# Side-chain replacements in a minibinder against a Puccinia Roadblock/LAMTOR2 protein

The target is a Roadblock/LAMTOR2 domain-containing protein from Puccinia, possibly a single domain of it: MLLNIEGTTSLLAQVVTPKTFLAALITLDGRVVAFHIHPSAIVADEDEQSDGSDQAKIAAAIASGLWREDCYQRPFSSTSKTEVARELGQLRLNFTPPFLLVLVGKTGSVSIDTLSMKAQLLQDQLKGPFSNIVF

The starting binder has 87 residues: SLPRAHVRRLIREAEERKRRGIDPEGAQNAIDLLRRILASEPFRILQRRLPAEEVMRFMDKLKGVAQDGSPELAFQIHQKEAARAAQ

Co-folded model of the target and the binder:
Amino acid sequence: MLLNIEGTTSLLAQVVTPKTFLAALITLDGRVVAFHIHPSAIVADEDEQSDGSDQAKIAAAIASGLWREDCYQRPFSSTSKTEVARELGQLRLNFTPPFLLVLVGKTGSVSIDTLSMKAQLLQDQLKGPFSNIVF
Amino acid sequence: SLPRAHVRRLIREAEERKRRGIDPEGAQNAIDLLRRILASEPFRILQRRLPAEEVMRFMDKLKGVAQDGSPELAFQIHQKEAARAAQ
């Protein structure tokens, strides 16, 4: 049984603000399962149909790459990681099996502690629904 | 107590940030959260069960979540931590 995408998007949205502007749930190989991005973080120009999915895909690619590198070096440890991706922002990754939870905040505007607390809350809320997913 | 004095100090600091126009919406969120915490049963539990330094650091983190724009989330985290400490 798979995810309720609308319900998952609603959970992600609860932590999203102009400063913590992107929350995404991704597969370990970097595909976006669900995301929410604050409208202020979408480049607002003539294309009002932009929904931020390109930014979510970029975040997913960076996050999955960082996670894969970490698992290769420490296969049985770390369940979370924070990294600055200069062109994207400050990323917080939490392993939320079978997925990765990714939060992105504006560097200098949101603290690592804030991202960590938001990620932990989401991870706790998601663990129950995820325990029944078969791979 | 030390944690209560610390929270009152955080409120004063947030009020000053608001007066200076530095992120006034985030500052107001922090003020509202921290005042609610001072009156809360979870805060009394944390003060009884945890070292003062740990409680003060936790309040700094909750303030940050509220400043970021998530004050209700911050209060939920507050309640959850107090429940853990009460066990």
């Amino acid at each position: 049984m798979l995810l309720n995408i609308e319900g998952t998007t609603s959970l992600l949205a609860q932590v999203v603000t102009p400063k913590t502007f992107l929350a995404a749930l991704i597969t370990l190989d970097g595909r976006v399962v669900a995301f929410h991005i604050h409208p202020s973080a979408i480049v607002a120009d003539e294309d009002e149909q932009s929904d931020g999915s390109d930014q979510a895909k970029i975040a997913a690619a960076i996050a999955s790459g960082l996670w894969r590198e970490d698992c290769y070096q420490r296969p049985f440890s770390s369940t979370s990681k924070t990294e600055v991706a200069r062109e994207l922002g400050q990323l917080r990754l939490n392993f939320t099996p079978p997925f990765l939870l990714v939060l992105v905040g504006k560097t200098g505007s949101v603290s690592i502690d804030t991202l960590s607390m938001k990620a932990q809350l989401l991870q706790d809320q998601l663990k129950g629904p995820f325990s029944n997913i078969v791979f | 107590s030390l944690p209560r004095a610390h929270v009152r100090r955080l409120i004063r600091e947030a009020e000053e940030r608001k007066r200076r126009g530095i992120d006034p919406e985030g500052a107001q969120n922090a003020i509202d959260l921290l005042r609610r915490i001072l009156a809360s049963e979870p805060f009394r539990i944390l003060q009884r069960r945890l070292p003062a330094e740990e409680v003060m650091r936790f309040m700094d983190k909750l303030k940050g979540v509220a400043q970021d724009g998530s004050p209700e989330l911050a209060f939920q985290i507050h309640q959850k931590e107090a429940a853990r400490a009460a066990q």

The site comprises a target helix running through D113, T114, M117, K118, L121 and D124, together with helical Q14 and V15 and loop residues T17, K19 and T20. The binder faces it mainly with helices 4 and 5. All structures and binding effects are computed rather than measured. Each variant is made from, and compared with, the reference, which is the best design so far.

## K61S+G64A+D68F

If K61S+G64A+D68F is made, predicted binding drops sharply, and no reliable pose emerges. In the reference, binder D68 hydrogen-bonds to target T17 and T20 and forms a salt bridge with K118, while binder K61 rests against target D113 and M117. Phenylalanine cannot supply those polar bonds, although any of these helix 4 replacements could contribute.

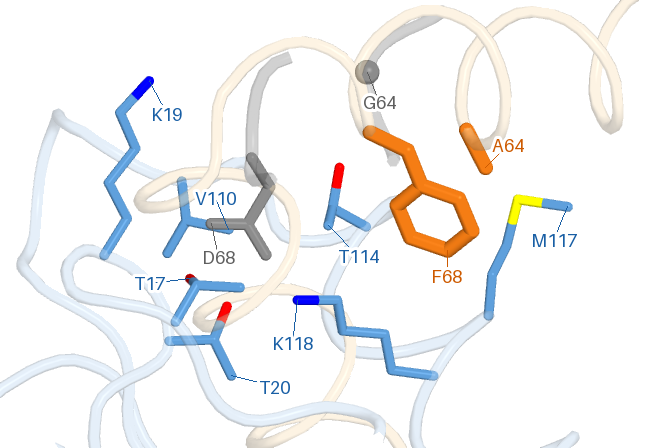
D68F and G64A overlaid on the reference pose near target T17, T20 and K118, with old side chains gray, new ones orange and target residues blue. Throughout, dashed lines are the polar contacts of just the one model drawn; a bond that most other predictions lack is treated as absent in the text.

## F58E+R84V

For F58E+R84V, the predicted verdict is strongly unfavorable, with no dependable pose. Binder F58 lies against target M117, whereas R84 only grazes target D124. Putting a carboxylate beside the nonpolar methionine is the likelier cause.

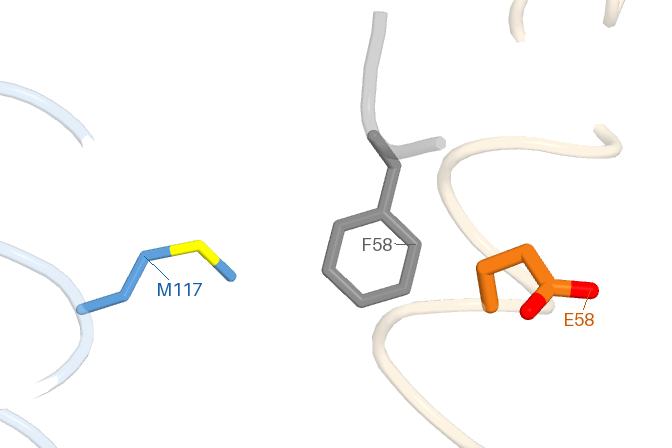
F58E overlaid on the reference pose beside target M117.

## K61R+L62Y+D68Q

Consider K61R+L62Y+D68Q, which is predicted to weaken binding greatly and leaves the pose unresolved. Glutamine can hydrogen-bond but lacks the charge that pairs binder D68 with target K118. The larger side chains at 61 and 62 may also crowd target M117.

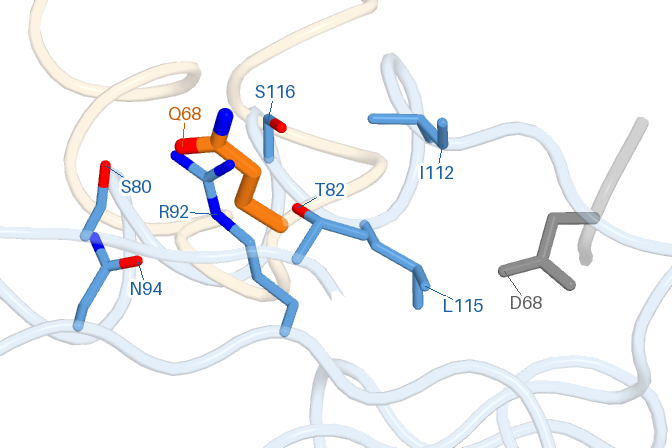
D68Q overlaid on the reference pose, with target S80, T82, R92 and N94 among the residues drawn.

## I22E+F58W+V65Q

Introduced into the binder, I22E+F58W+V65Q improves predicted affinity. W58 keeps the contact with target M117 and offers a broader ring. Q65 still touches target T114 and M117, now also reaching K118 and hydrogen-bonding to the T114 backbone, while binder L73 loses K118. Position 22, in a loop, makes no lasting contact. The credit cannot be divided, and the whole variant becomes the reference.

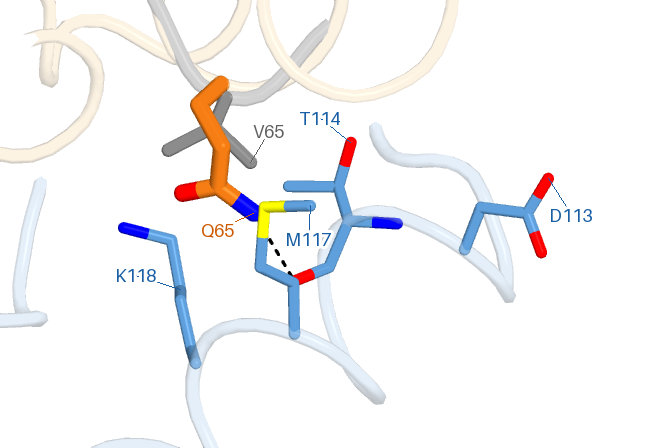
V65Q beside target T114, M117 and K118.

## K80Q+E81Y

If K80Q+E81Y is made in helix 5, predicted binding goes down. Binder K80 brushes target L121 and Q125, Q80 brushes only L121, and position 81 has no stable contact in either form. Binder I77 even gains L121, so the contacts do not explain the decline.

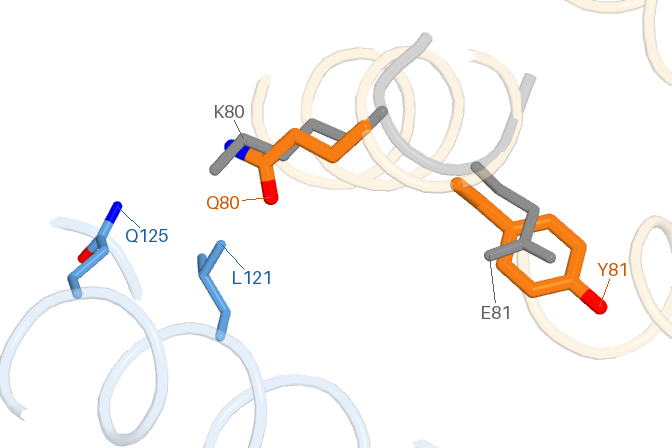
K80Q and E81Y with target L121 and Q125.

## W58L+L73Y

Looking at W58L+L73Y, the computed verdict is strongly unfavorable, and no pose is trustworthy. Leucine offers target M117 less surface than tryptophan does. Tyrosine may be too bulky where binder L73, on helix 5, sits against target V15 and L121.

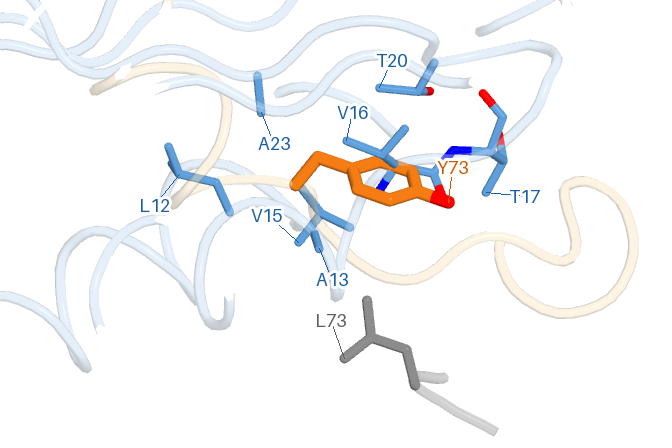
L73Y overlaid on the reference pose near target V15, V16 and T17.

## D23N+K61N+D68L

Consider D23N+K61N+D68L, which is expected to worsen binding greatly and yields no credible complex. It removes the acids that pair binder D23 with target K19 and binder D68 with target K118, and shortens position 61 beside target M117. Leucine also cannot hydrogen-bond to the target threonines through its side chain.

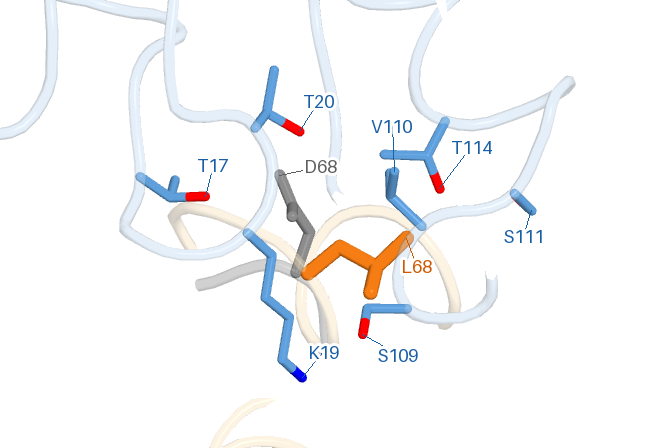
D68L overlaid on the reference pose near target T17, K19 and T20.

## D68H+G69S

With D68H+G69S, modelled affinity is severely compromised and the pose is uncertain. Binder G69 makes only glancing contact with target T17, so suspicion falls on histidine, which is bulkier than aspartate and has no negative charge for target K118.

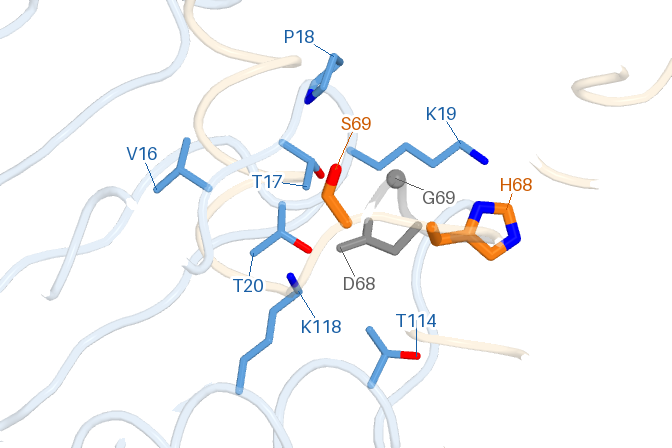
D68H and G69S overlaid on the reference pose near target T17, T20 and K118.

## Q65V+G69S+K80Q

If Q65V+G69S+K80Q is made, predicted binding goes up. S69 gains a hydrogen bond to target K118, and Q80 lies against target L121 and D124, hydrogen-bonding to the latter. The restored V65 touches target T114 and M117 without glutamine's backbone bond. Binder L73 regains K118, and Q76 and I77 pick up L121, while the links to target K19 and a backbone bond to T17 disappear.

Closer engagement of the target helix plausibly outweighs those losses. G69S and K80Q both appeared in weaker variants, so neither guarantees a gain. This variant becomes the reference.

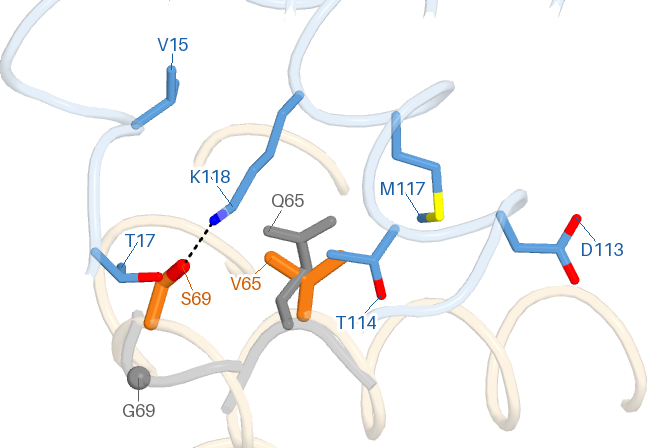
Q65V and G69S beside target T114, M117 and K118.

## H6I+I77M+Q80S

For H6I+I77M+Q80S, the predicted verdict is strongly unfavorable, and the binder shifts on the target. M77 keeps target M117 but loses L121, as does binder Q76, and the short S80 holds neither L121 nor D124. Position 6, in helix 1, makes no lasting contact. Uncovering L121 probably loosens helix 5.

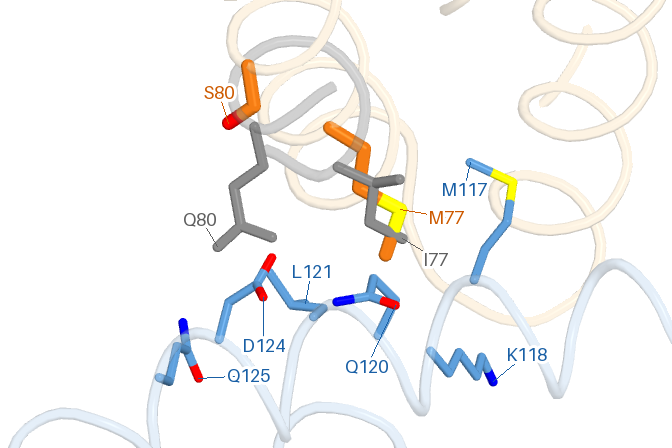
I77M and Q80S with target M117, L121 and D124.

## K61N+L62F+Q80V

Consider K61N+L62F+Q80V, which is predicted to worsen binding. N61 keeps target D113 but loses M117, which F62 touches just as leucine did. V80 only skims target L121 and D124 and cannot hydrogen-bond through its side chain. Binder S69 and L73 also lose target K118, and new backbone bonds from V65 and D68 apparently do not compensate.

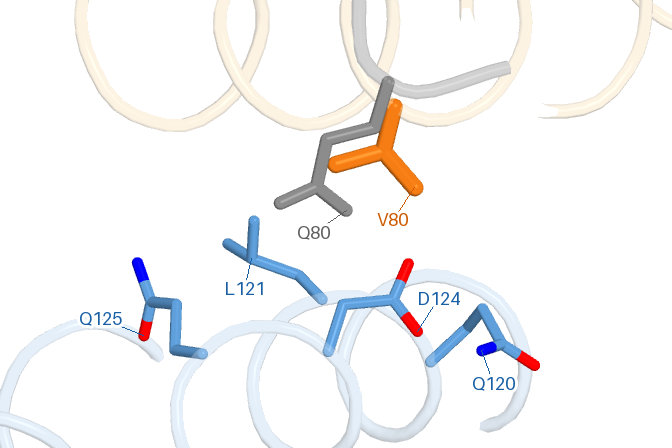
Q80V near target Q120, L121 and D124.

## L50G+S69G+Q80A

Introduced together, L50G+S69G+Q80A reduces predicted affinity severely, without a reliable pose. The replacements remove the groups that hydrogen-bond to target K118 and D124. Binder L50 lies in a loop with no stable target contact, but glycine there could loosen the fold.

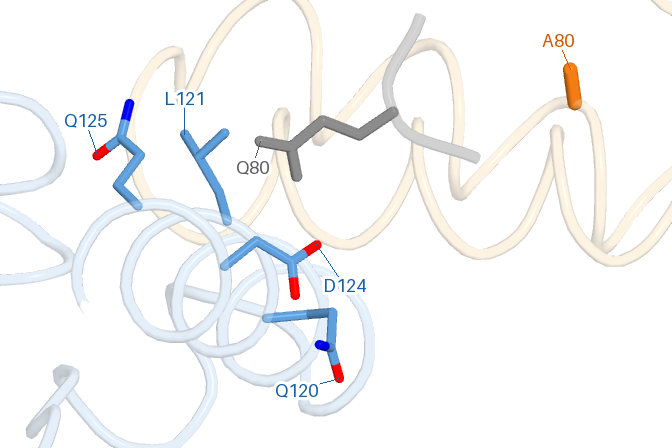
Q80A overlaid on the reference pose near target L121 and D124.

## V65I+Q76E+I77L

If V65I+Q76E+I77L is made, predicted binding falls steeply and no convincing pose remains. Binder V65 and I77 both touch target M117, and Q76 and I77 touch L121. The nonpolar replacements are conservative, so either shape matters closely here or the new charge beside L121 is costly.

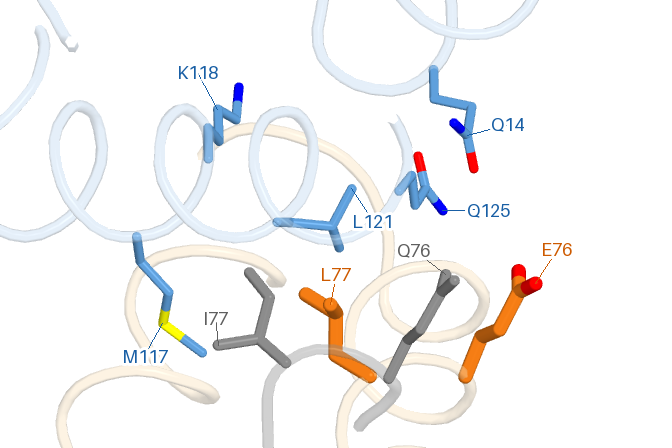
I77L and Q76E with target M117, K118 and L121.

## V65L+S69W+R84N

Looking at V65L+S69W+R84N, the computed verdict is strongly unfavorable, with the pose undetermined. Tryptophan puts a large ring where serine bonds to target K118, and leucine may crowd target T114 and M117. Asparagine cannot keep the salt bridge that binder R84 forms with target D124 in this reference.

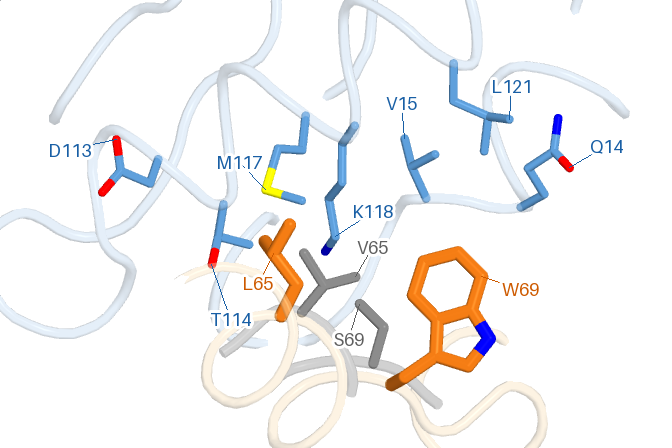
S69W and V65L overlaid on the reference pose near target T114, M117 and K118.

## D68E+L73F+Q80D

Consider D68E+L73F+Q80D, which is expected to weaken binding greatly and gives no dependable pose. Glutamate keeps the charge at 68 but may be too long for target T17, T20 and K118. Phenylalanine adds bulk beside target V15 and L121, and binder D80 could repel target D124.

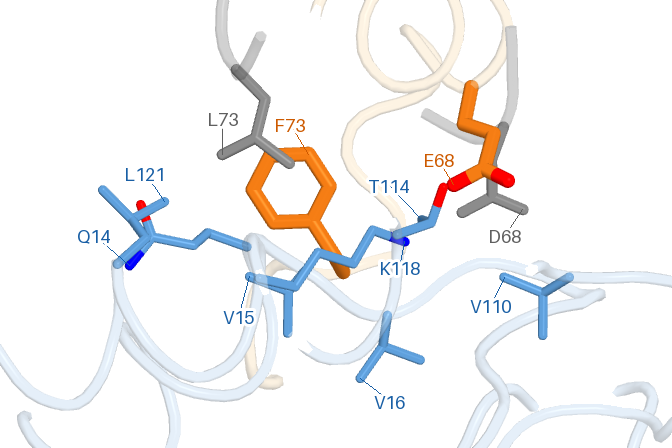
L73F and D68E overlaid on the reference pose near target V15, K118 and L121.

## D68H+L73R+I77V

With D68H+L73R+I77V, modelled affinity is severely compromised, and the binder's placement is unclear. Target K118 loses its acidic partner and acquires a positive neighbor where binder L73 made nonpolar contact. Valine probably also covers less of target M117 and L121.

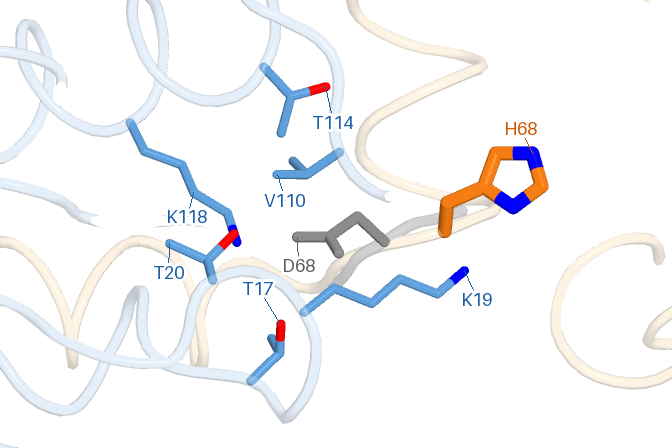
D68H overlaid on the reference pose near target T17, T20 and K118.

## V65Y+Q76F+Q80L

If V65Y+Q76F+Q80L is made, predicted binding goes far down, with no credible pose. Aromatic rings may not fit where binder V65 meets target T114 and M117 or where Q76 meets L121. Leucine also forfeits the hydrogen bond to target D124.

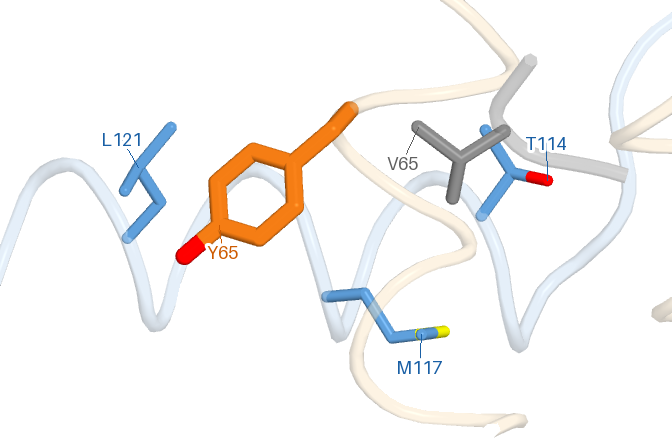
V65Y overlaid on the reference pose near target T114, M117 and L121.

## A5E+L73I

For A5E+L73I, the predicted verdict is favorable. I73 keeps target L121 and exchanges V15 and K118 for Q14, while position 5, in helix 1, has no lasting contact. Binder Q76 loses L121, and Q80 loses its hydrogen bond to target D124. Isoleucine may fit better, or glutamate may stabilize its helix, but the contacts alone do not explain the gain. This variant becomes the reference.

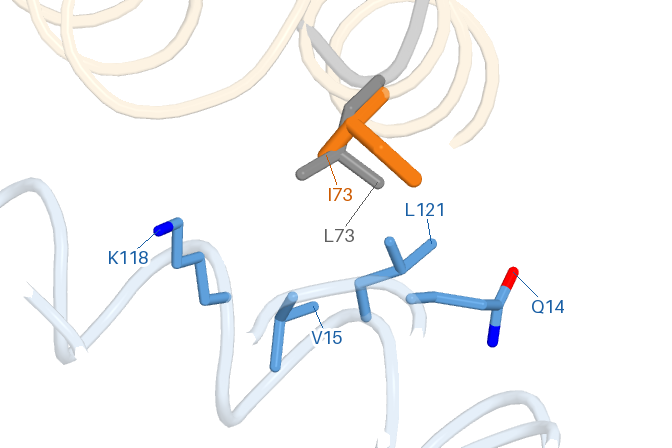
L73I among target Q14, V15, K118 and L121.

## L62V+V65M+D68V

Consider L62V+V65M+D68V, which is predicted to worsen binding greatly and leaves no trustworthy pose. Valine at 68 cannot make aspartate's side-chain bonds to target T17, T20 and K118, and the other replacements reshape the binder's surface against target M117.

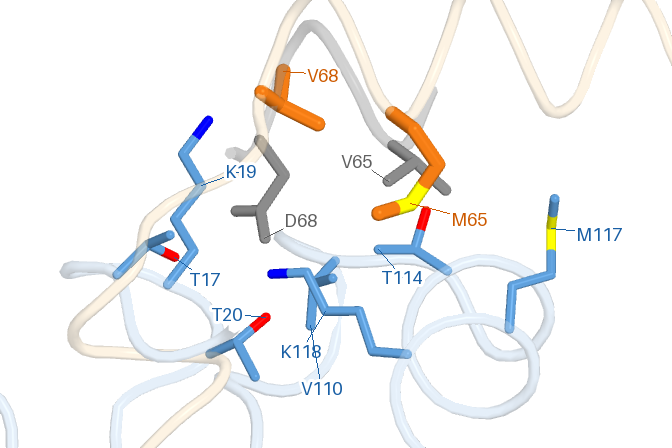
D68V and V65M overlaid on the reference pose near target T17, M117 and K118.

## The final design

The best design carries A5E+I22E+F58W+G69S+L73I+K80Q relative to the start. It is predicted to bind far better, with a confidently modelled interface.

Its sequence is: SLPREHVRRLIREAEERKRRGEDPEGAQNAIDLLRRILASEPFRILQRRLPAEEVMRWMDKLKGVAQDSSPEIAFQIHQQEAARAAQ

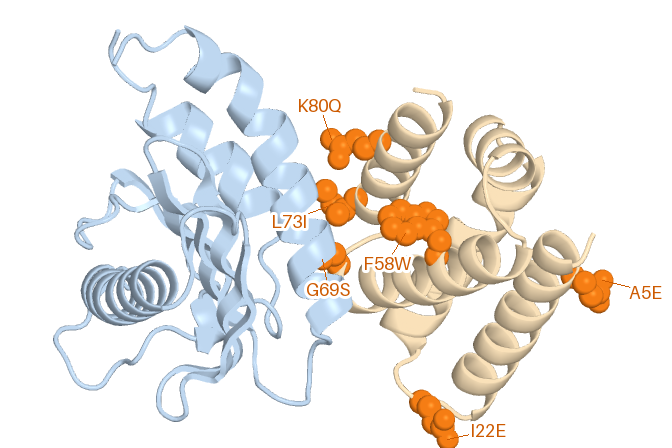
The final complex, with the target pale blue, the binder pale orange and side chains that differ from the start as orange spheres.

## What the target wants from a binder

The predictions favor a nonpolar cover over target M117 and L121. Binder W58, L62, V65, I77 and the stem of K61 surround M117, while I73, I77 and Q80 meet L121. An aromatic residue suits position 58, valine or glutamine suits 65, and branched aliphatic residues suit 73 and 77.

Around this patch, they favor specific polar partners. Binder D68 bonds to target T17, T20 and K118, and every variant that replaces it, even with glutamate, has far weaker predicted binding. Serine at 69 also engages K118, while glutamine at 80 and arginine at 84 meet target D124. The contacts with target K19 appear dispensable.

The predictions argue against losing aspartate at 68, placing rings at 65, 69 or 73, putting acids beside target M117 or L121, and shortening position 80. Because every variant combines replacements, these preferences are inferences from recurring patterns.